An isoleucine stands out in the site on this fibronectin type-III domain-containing protein from Bacilli: it sits in a loop between two alanines, a hydrophobic knob among largely polar strands. The binder was an antibody Fv, and its residues are numbered sequentially along each chain rather than by an antibody scheme. All structures and binding effects described here were computed, not measured.

Target: MLKLHPNAPQKPAIPTNLTGTTTVTQANLTWDDAAGATNYSIYRDGEKVGDSAIASYKDTNLTADTEYSYQVTATNESGESDKSTELKLKTSAGSGK

Starting Fv: VH: QVQLQQSGAELARPGASVKLSCKASGYDFTFHIMQWLKQRPGQGLEWIGAIYPGNGKTKFTQKFKDKATLTADKSSTTAYMQLSSLASEDSAVYYCARGEGTTLSLAYWGQGTTLTVSS VL: QAVVTQESALTTSPGETVTLTCRSSTGAVITDNNVNWVQEKPDHLFTGLIGGSNNRHPGVPARFSGSLIGDKAALIITGAQTEDEAIYFCALRYSAPAVFGGGTKLTVL

In silico complex, binder last:
């Protein structure tokens, strides 16, 4: 096993450049790799909704024509970073709305 | 049902390259990460790397960063691993395994592809 | 540098409960190690049993369970069956995505 960064006894850097696109019921998120991260946590409207091993996440089962606020954190054995800046996305309207 | 069908056995010479495939069915190929693993007799299992077919992002164990190249073809729902500069230590059984979303769980496995590198 | 250690072999009988363990050289196994348990049957037939230390994958029989006990991860087979004869690997996440133990050969007599 490769050892951790020699000078990283601390939390990972905060994720940056969180962006995304939406469908009627899904949001597709991407961000830049955070230094020191081994995993990421995804928050929607302040609540954790998932984890990811890479700098990407697909959120599902969303309501049509609805605004959601996303933030991500990076995690490692030393803890969890502060949350990223907020990304607001609005799902598409469903057919017949 | 989730099914991962890997390509057939390969025989290669030192210094060559080989491209192994993993055809996925029974699920949304773009939603789940695909992982690759190596098993040598007596050496156990080693994690090589993973690809997210939705956007092509990859992750590797450092040992394999210059050995393996991962790609995914959405239209054929097939993941590929190319191994370069083959040497005897690359002789092994290689597996693809599907994660859950973008997590690295190891729930579903292909049947394995045997690679033999001989001079 | 992390080494993951498992019993090399265990023997049980049909109907008995058997516990397989997985130890980390770096200390106690914790939730963030995201333990996975995988079964290998003859001819390289691999099946994932448990992810996230205790989450049984779909289709896996209820007799398989995972937990963290003391400083180890455990795979518990409650009421072992003859078809459970296999090699069982655990995998732990550290900074590297997965470090596998050497596997436990379970014999069911």
């Amino acid at each position: 096993m490769l050892k951790l960064h020699p000078n990283a006894p601390q939390k990972p850097a905060i994720p940056t450049n969180l962006t995304g696109t939406t469908t009627v019921t899904q949001a597709n998120l991407t961000w830049d790799d955070a230094a020191g991260a081994t995993n990421y946590s995804i928050y929607r409207d302040g609540e954790k909704v998932g984890d990811s091993a890479i700098a990407s996440y697909k959120d599902t089962n969303l309501t049509a024509d609805t605004e959601y606020s996303y933030q991500v954190t990076a995690t490692n054995e030393s803890g969890e970073s502060d949350k990223s800046t907020e990304l607001k996305l609005k799902t598409s309207a469903g057919s017949g709305k | 049902q989730v099914q991962l069908q890997q390509s057939g056995a390969e025989l290669a010479r030192p210094g060559a390259s080989v491209k192994l495939s993993c055809k996925a069915s029974g699920y949304d190929f773009t939603f789940h990460i695909m992982q690759w693993l190596k098993q040598r007799p007596g050496q156990g299992l080693e994690w090589i790397g993973a690809i997210y077919p939705g956007n092509g992002k990859t992750k590797f164990t450092q040992k394999f960063k210059d050995k393996a190249t991962l790609t995914a073809d959405k239209s054929s729902t097939t993941a590929y691993m190319q191994l370069s500069s083959l040497a005897s230590e690359d002789s092994a059984v290689y597996y693809c395994a599907r994660g859950e979303g973008t997590t690295l769980s190891l729930a579903y496995w292909g049947q394995g592809t045997t690679l033999t590198v001989s001079s | 540098q992390a080494v993951v250690t498992q019993e090399s072999a265990l023997t049980t009988s049909p109907g008995e409960t058997v516990t397989l363990t997985c130890r980390s050289s770096t200390g106690a196994v914790i939730t963030d190690n995201n333990v996975n348990w995988v079964q290998e049957k003859p001819d390289h037939l691999f099946t994932g049993l448990i992810g996230g230390s205790n989450n049984r994958h779909p289709g896996v029989p209820a007799r398989f369970s995972g937990s963290l006990i003391g400083d180890k991860a455990a795979l518990i087979i409650t009421g072992a069956q003859t078809e459970d004869e296999a090699i069982y690997f655990c995998a732990l996440r550290y900074s590297a995505p997965a470090v596998f133990g050497g596997g436990t050969k379970l014999t069911v007599l």

In the starting model, heavy-chain Ile33, Tyr52 and Thr102 surrounded that isoleucine, target Ile54, while light-chain Arg93 lay against target Asn39. Each round added mutations to the template, meaning the best design so far, and they were carried forward only where stated.

## Round 1

Heavy-chain T30V and Y52N produced much weaker predicted binding. In CDR-H2, Tyr52 had rested against target Ile54 and Ser56, whereas Thr30 in CDR-H1 had no lasting contact. The variant could not be placed reliably on the target. Loss of the aromatic ring was the likelier cause, though neither mutation was tested alone.

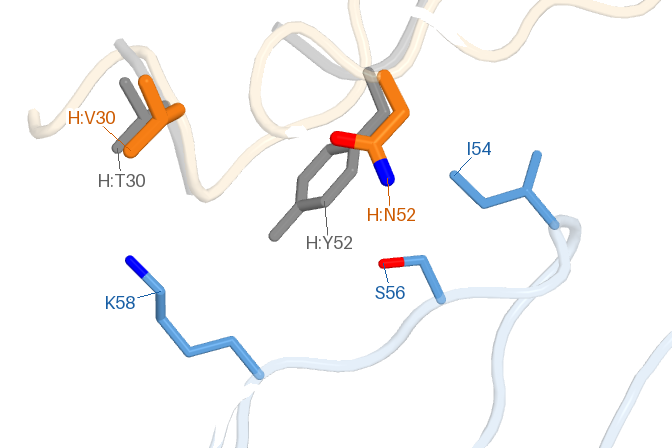
Heavy-chain Y52N and T30V are overlaid on the template's pose, with old side chains in gray, new ones in orange, and target Ile54, Ser56 and Lys58 in blue. Only one of the repeated predictions is pictured each time, with dashes for its possible hydrogen bonds; some don't hold up in repeat predictions, and the text doesn't count them.

## Round 2

With heavy-chain K59F and light-chain Y94S, modelled engagement of the target waned sharply. In CDR-H2, Lys59 had hydrogen-bonded to the backbone of target Ala53; phenylalanine, which has no side-chain donor, lay against target Ile54 instead. The binder shifted, and heavy-chain Tyr52 and Asn55 lost target Ser56, while heavy-chain Lys57 lost target Ala55. Light-chain position 94 only grazed target Thr38 and Glu77 in either form.

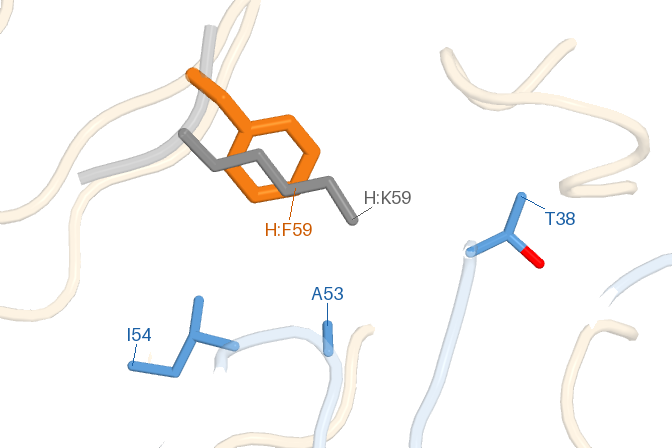
Heavy-chain K59F is shown with target Thr38, Ala53 and Ile54.

## Round 3

For predicted binding, heavy-chain L104K with light-chain D32E was very harmful. Leu104 in CDR-H3 had covered target Ala53, while Asp32 in CDR-L1 had no stable partner. No dependable complex emerged, possibly because a charged lysine suited the alanine's methyl group poorly.

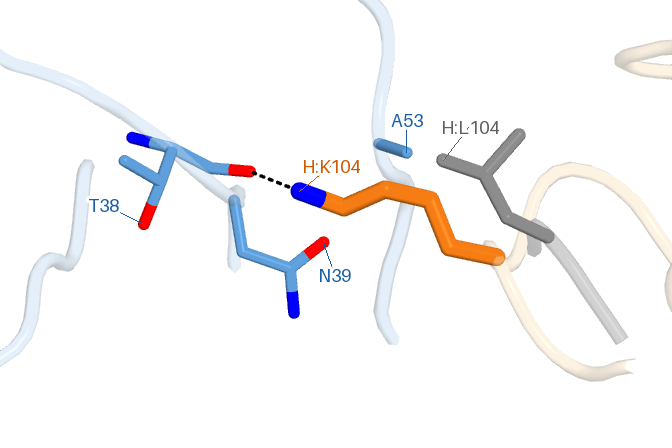
Heavy-chain L104K is shown with target Thr38, Asn39 and Ala53.

## Round 4

For the binder carrying heavy-chain D28K and K57E, computed association was strongly disfavored relative to the template. Heavy-chain Lys57 had leaned on target Ala55, and heavy-chain Asp28 had made no consistent contact. The variant's placement was uncertain. Bringing a glutamate near target Asp33 may have caused repulsion, but the two charge reversals were not separated.

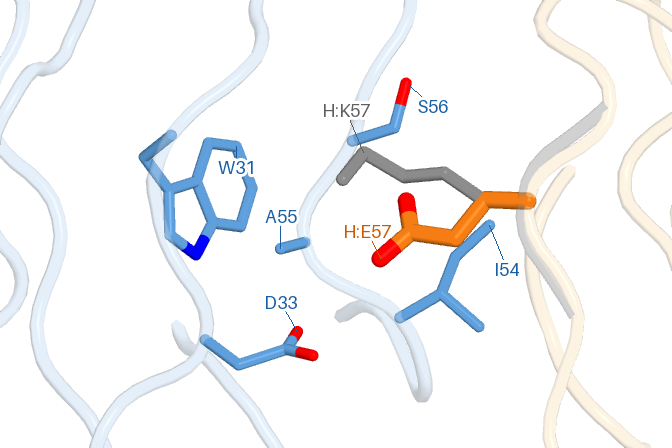
Heavy-chain K57E is overlaid on the template's pose, with target Trp31, Asp33, Ile54, Ala55 and Ser56.

## Round 5

Predicted binding after heavy-chain I33L and light-chain Y94P was better than that of the template. Leu33 in CDR-H1 kept the hydrophobic contact with target Ile54. In CDR-L3, Pro94 settled against target Glu77, which the tyrosine had only brushed. A better-fitting aliphatic side chain, a stiffer loop or both could have helped. This variant became the template.

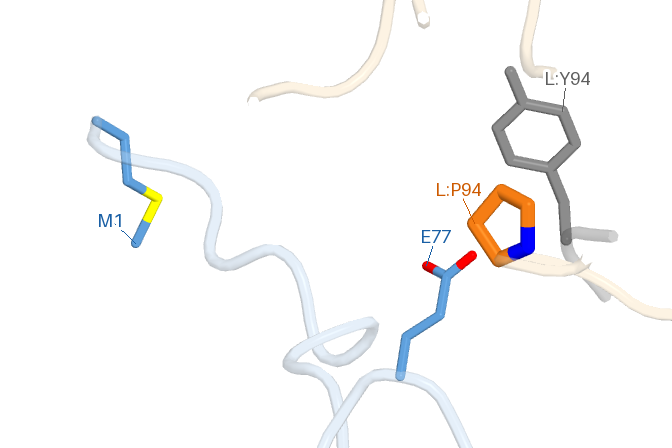
Light-chain Y94P is shown with target Met1 and Glu77.

## Round 6

Heavy-chain N55Q and T103K, with the light-chain reversion P94Y, produced far weaker modelled binding. Heavy-chain Asn55 had hydrogen-bonded to target Ser56, but the longer glutamine lay against target Thr30. The restored light-chain tyrosine again only skimmed target Thr38 and Glu77. Heavy-chain Lys103 made fuller contact with target Asp51, and heavy-chain Lys57 and Lys59 picked up target Trp31 and Ile54, respectively. These gains apparently did not offset the losses.

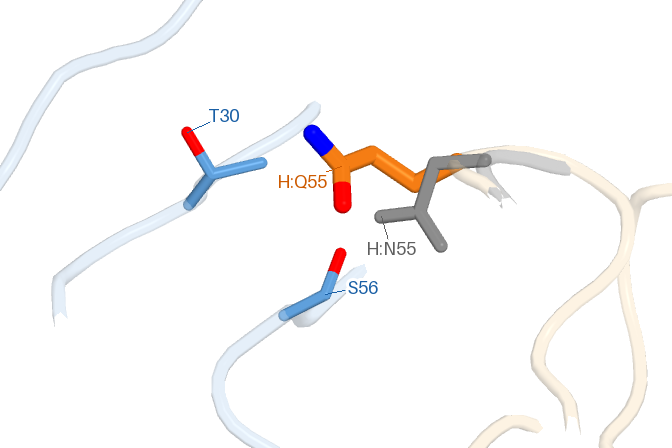
Heavy-chain N55Q is shown with target Thr30 and Ser56.

## Round 7

With heavy-chain K57I and T102V and light-chain S95T, predicted engagement waned. Thr102 in CDR-H3 had hydrogen-bonded to target Ser52 and the backbone of target Ser56. Valine, similar in shape but lacking the hydroxyl, lost both bonds while keeping the packing and the main-chain bond to target Ala53. Heavy-chain position 57 moved from target Ala55 to Ile54, and heavy-chain Lys59 lost a bond that the template made to the backbone of target Thr38. Light-chain position 95 stayed marginal.

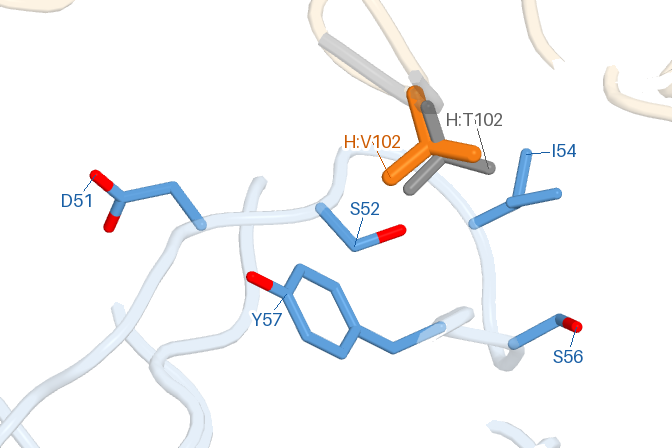
Heavy-chain T102V is shown with target Ser52, Ile54 and Ser56.

## Round 8

Heavy-chain F31W with T102S was harmful to computed binding. Heavy-chain Ser102 still bonded to target Ser52 and Ala53, but no longer packed against the former or bonded to target Ser56, suggesting that threonine's methyl group helped seat the residue. In CDR-H1, Trp31 kept target Lys58 and exchanged target Thr60 for Gln26. Heavy-chain Tyr52 also lost touch with target Ser56.

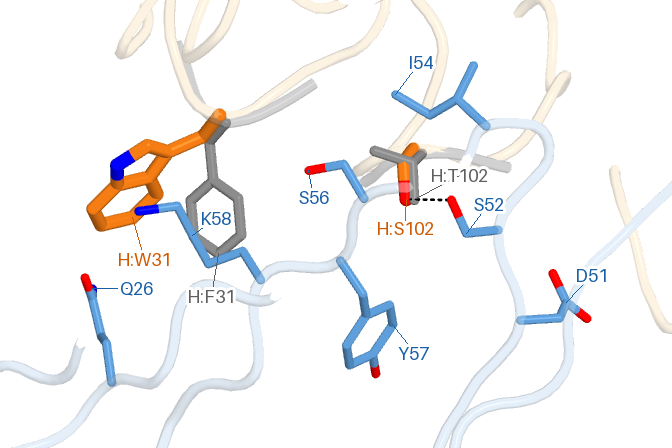
Heavy-chain T102S and F31W are shown with target Gln26, Ser52, Ile54, Ser56 and Lys58.

## Round 9

For the binder carrying heavy-chain G54F and light-chain A96S, predicted association was favored over the template. The CDR-H2 glycine had no regular partner, whereas phenylalanine reached target Asn28. Light-chain position 96 stayed against target Thr38. Heavy-chain Lys59 gained contact with target Ile54, and heavy-chain Phe31 let go of target Thr60. The added ring was a plausible contributor, though it was not isolated. Both mutations entered the template.

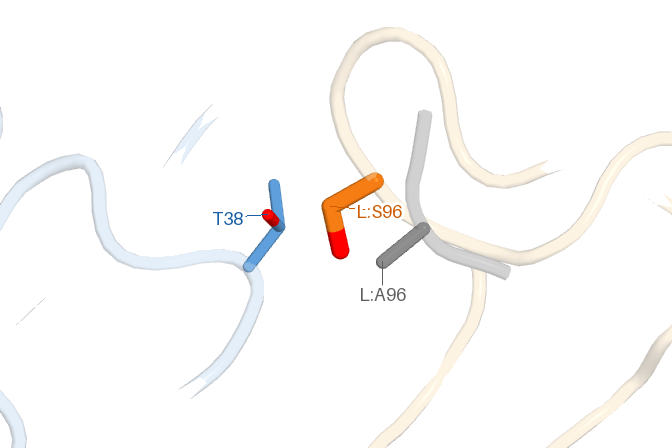
Light-chain A96S is shown with target Thr38.

## Round 10

Modelled binding after heavy-chain Y52L and T102N was far worse than that of the template. Heavy-chain Leu52 scarcely reached target Ile54 and Ser56. Heavy-chain Asn102 preserved the threonine's hydrogen bonds but not its contact with target Ile54. Polar bonds alone therefore seemed insufficient once both positions withdrew from the isoleucine, even with heavy-chain Lys57 moving onto it.

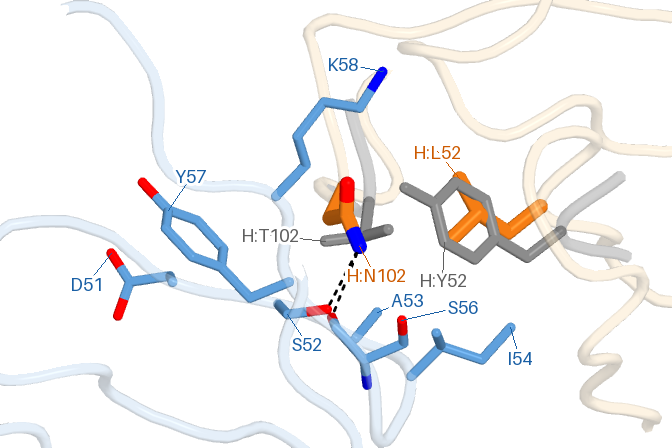
Heavy-chain T102N and Y52L are shown with target Ser52, Ala53, Ile54 and Ser56.

## Round 11

Heavy-chain L104R with light-chain P94N and S95R produced weaker predicted binding. Heavy-chain Arg104 stayed on target Ala53 and added a bond to the backbone of target Thr38. Light-chain Asn94 bonded to target Asn39, and light-chain Arg95 made a main-chain bond with target Glu77. However, heavy-chain Lys59 gave up target Thr38, Ala53 and Ile54 for the backbone of target Ala37, which may have cost more than the new bonds returned.

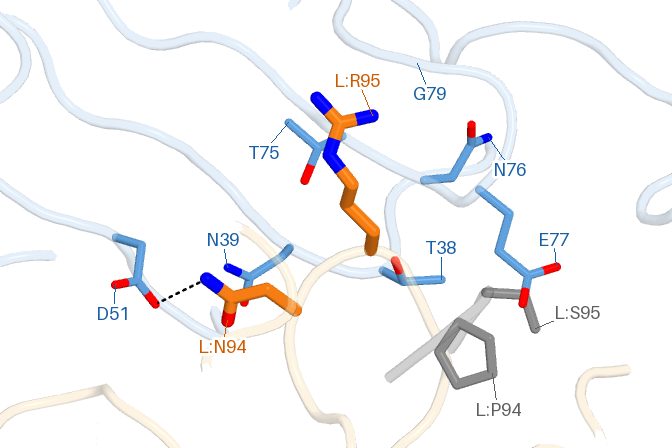
Light-chain S95R and P94N are shown with target Thr38, Asn39 and Glu77, the template overlaid on the new pose.

## Round 12

With light-chain N34F and P97S, computed engagement persisted essentially unchanged. Phe34 in CDR-L1 rested on target Asn39, which the asparagine had only grazed, and light-chain position 97 remained without a stable partner. The extra contact brought no evident benefit, and the template was retained.

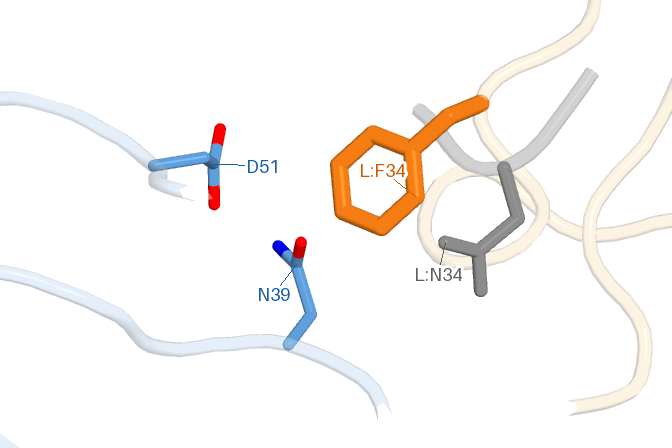
Light-chain N34F is shown with target Asn39 and Asp51.

## Round 13

Heavy-chain Y52E and T102H with light-chain S96T were very harmful to predicted binding. Neither heavy-chain position touched target Ile54 any longer: the glutamate kept only target Ser56, and the bulkier histidine extended to target Tyr57 and Lys58. The binder shifted, and light-chain Thr96 and heavy-chain Lys59 loosened their hold on target Thr38. As in round 10, contacts gained elsewhere did not appear to replace those around the isoleucine.

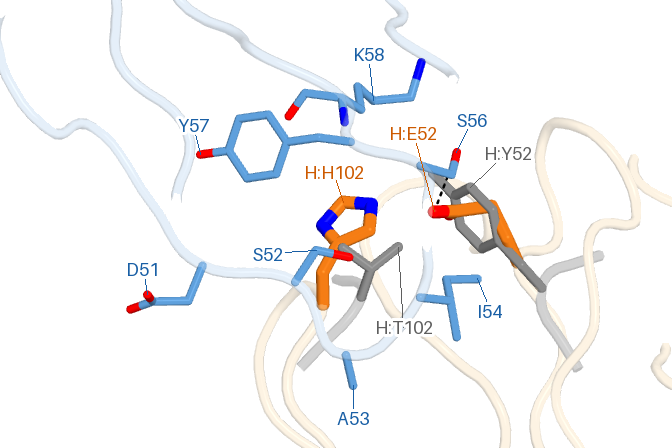
Heavy-chain T102H and Y52E are shown with target Ser52, Ile54, Ser56, Tyr57 and Lys58.

## Round 14

For the binder carrying heavy-chain L33K and light-chain S96G, modelled association was strongly disfavored relative to the template. The leucine had lain against target Ile54 and the serine against target Thr38, and the variant gave no trustworthy arrangement. A charge beside the hydrophobic knob was a likely penalty, although glycine could also have loosened CDR-L3.

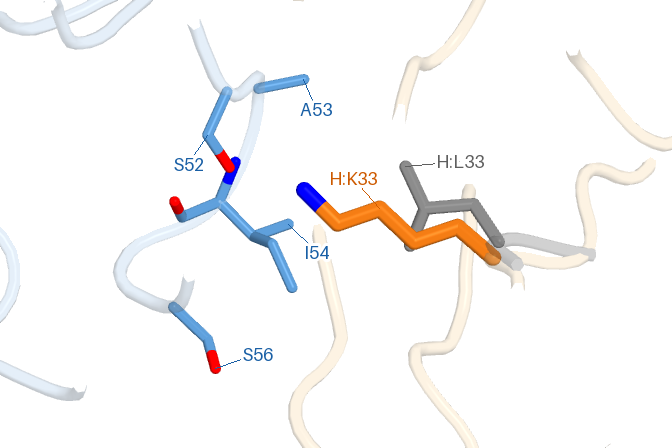
Heavy-chain L33K is overlaid on the template's pose, with target Ser52, Ala53, Ile54 and Ser56.

## Round 15

Predicted binding after heavy-chain F31T and light-chain S96D was on par with that of the template. The threonine still met target Lys58, so that contact did not require a ring. The aspartate lost target Thr38, while heavy-chain Lys57 gained packing against target Thr30 and Ser56, and heavy-chain Lys59 against target Ala53. These changes may have cancelled out, and neither mutation was kept.

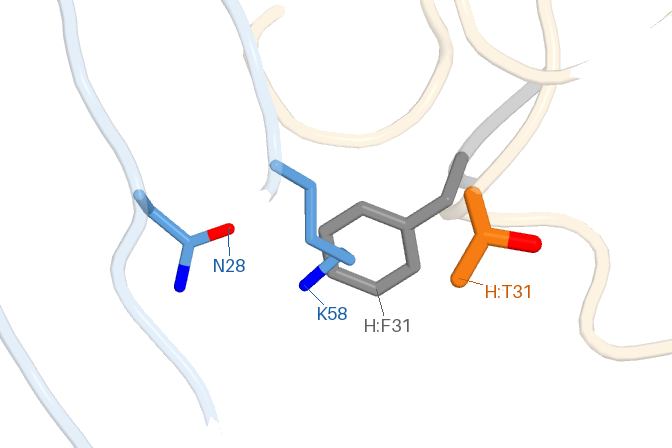
Heavy-chain F31T is shown with target Asn28 and Lys58.

## Round 16

Light-chain N34F, R93L and A98N produced tighter predicted binding. Arg93 in CDR-L3 had hydrogen-bonded to and lain against target Asn39. Leucine did neither, and light-chain Pro94 now rested there instead. Light-chain Phe34 only brushed the same residue, and light-chain position 98 had no steady partner before or after. The contacts did not readily explain the gain. All three mutations joined the template.

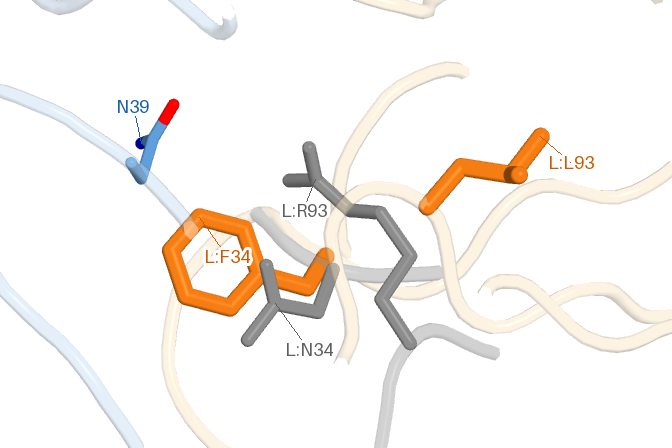
Light-chain R93L and N34F are shown with target Asn39, the template overlaid on the new pose.

## Round 17

With heavy-chain F31V, K59Y and T102D, computed engagement waned steeply. The old side chains had touched target Lys58, bonded to the backbone of target Thr38 and Ala53, and gripped the stretch from target Ser52 to Ser56, respectively. The variant could not be positioned with confidence. Losing the lysine's amine and burying a carboxylate in place of threonine were both plausible causes.

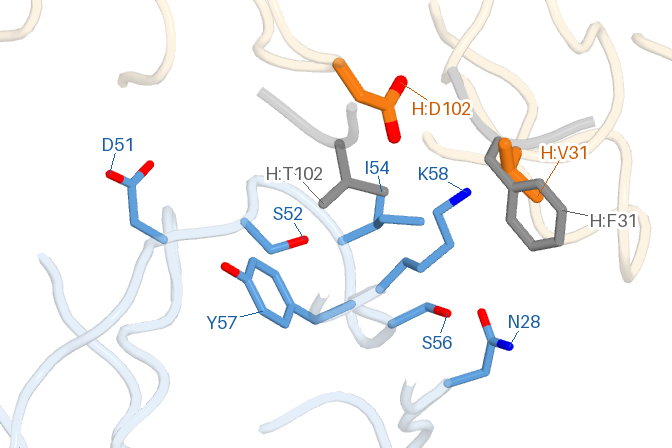
Heavy-chain T102D and F31V are overlaid on the template's pose, with target Ser52, Ile54, Ser56 and Lys58.

## Round 18

Heavy-chain Y52R with F54P was very harmful to modelled binding. The pair removed the CDR-H2 rings that had covered target Ile54, Ser56 and Asn28, and no reliable complex remained. Arginine probably suited the isoleucine poorly, and proline may have distorted the binder's loop.

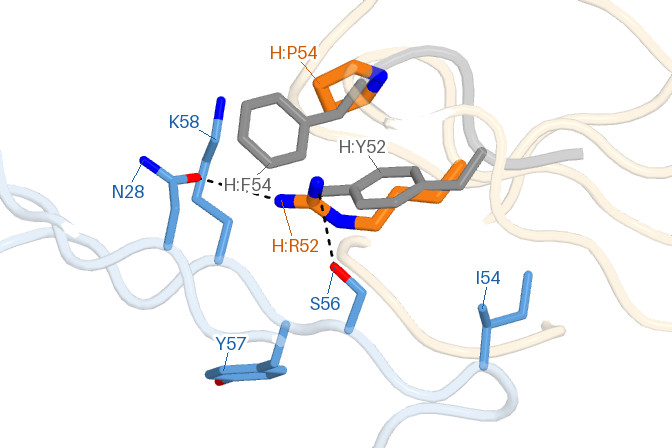
Heavy-chain Y52R and F54P are shown with target Asn28, Ile54 and Ser56.

## Final design

The best design was that of round 16, with a confidently modelled interface and far better predicted binding than the starting Fv. It carried heavy-chain I33L and G54F and light-chain N34F, R93L, Y94P, A96S and A98N.

Final Fv: VH: QVQLQQSGAELARPGASVKLSCKASGYDFTFHLMQWLKQRPGQGLEWIGAIYPFNGKTKFTQKFKDKATLTADKSSTTAYMQLSSLASEDSAVYYCARGEGTTLSLAYWGQGTTLTVSS VL: QAVVTQESALTTSPGETVTLTCRSSTGAVITDNFVNWVQEKPDHLFTGLIGGSNNRHPGVPARFSGSLIGDKAALIITGAQTEDEAIYFCALLPSSPNVFGGGTKLTVL

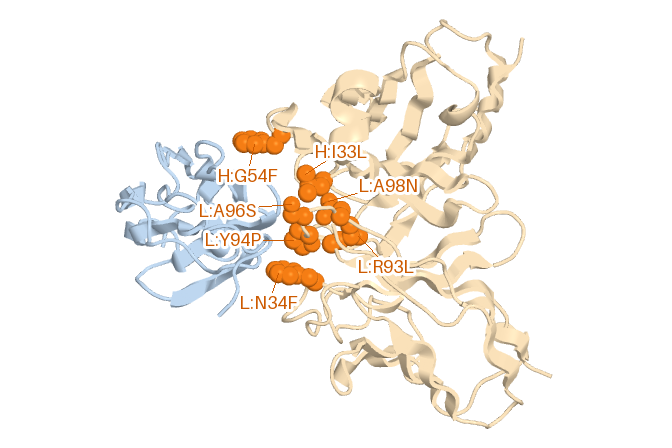
The whole final complex is shown with the target in pale blue, the binder in pale orange, and side chains that differ from the start as orange spheres.

## What the target wanted

The predictions favored enclosing target Ile54 with an aliphatic side chain at heavy-chain position 33, tyrosine at heavy-chain 52 and threonine at heavy-chain 102. Threonine combined compact packing with hydrogen bonds to target Ser52 and Ser56, a set that no replacement reproduced. Every variant that altered this tyrosine or threonine fared worse, although mutations always came in groups, so individual roles remained inferences.

Around that core, the models favored heavy-chain Asn55 bonding to target Ser56, heavy-chain Lys59 donating to the backbone of target Thr38 and Ala53, and heavy-chain Lys57 and Leu104 covering the target's flanking alanines. Heavy-chain Phe54 on target Asn28 and light-chain Pro94, finally on target Asn39, each arrived with a predicted gain. Heavy-chain position 31 and light-chain positions 34, 93 and 96 to 98 tolerated some change.

The predictions argued against placing charges at heavy-chain positions 33, 52, 102 or 104, replacing heavy-chain Lys57 with an acid or Lys59 with an aromatic residue, and gaining peripheral contacts at the expense of those around target Ile54.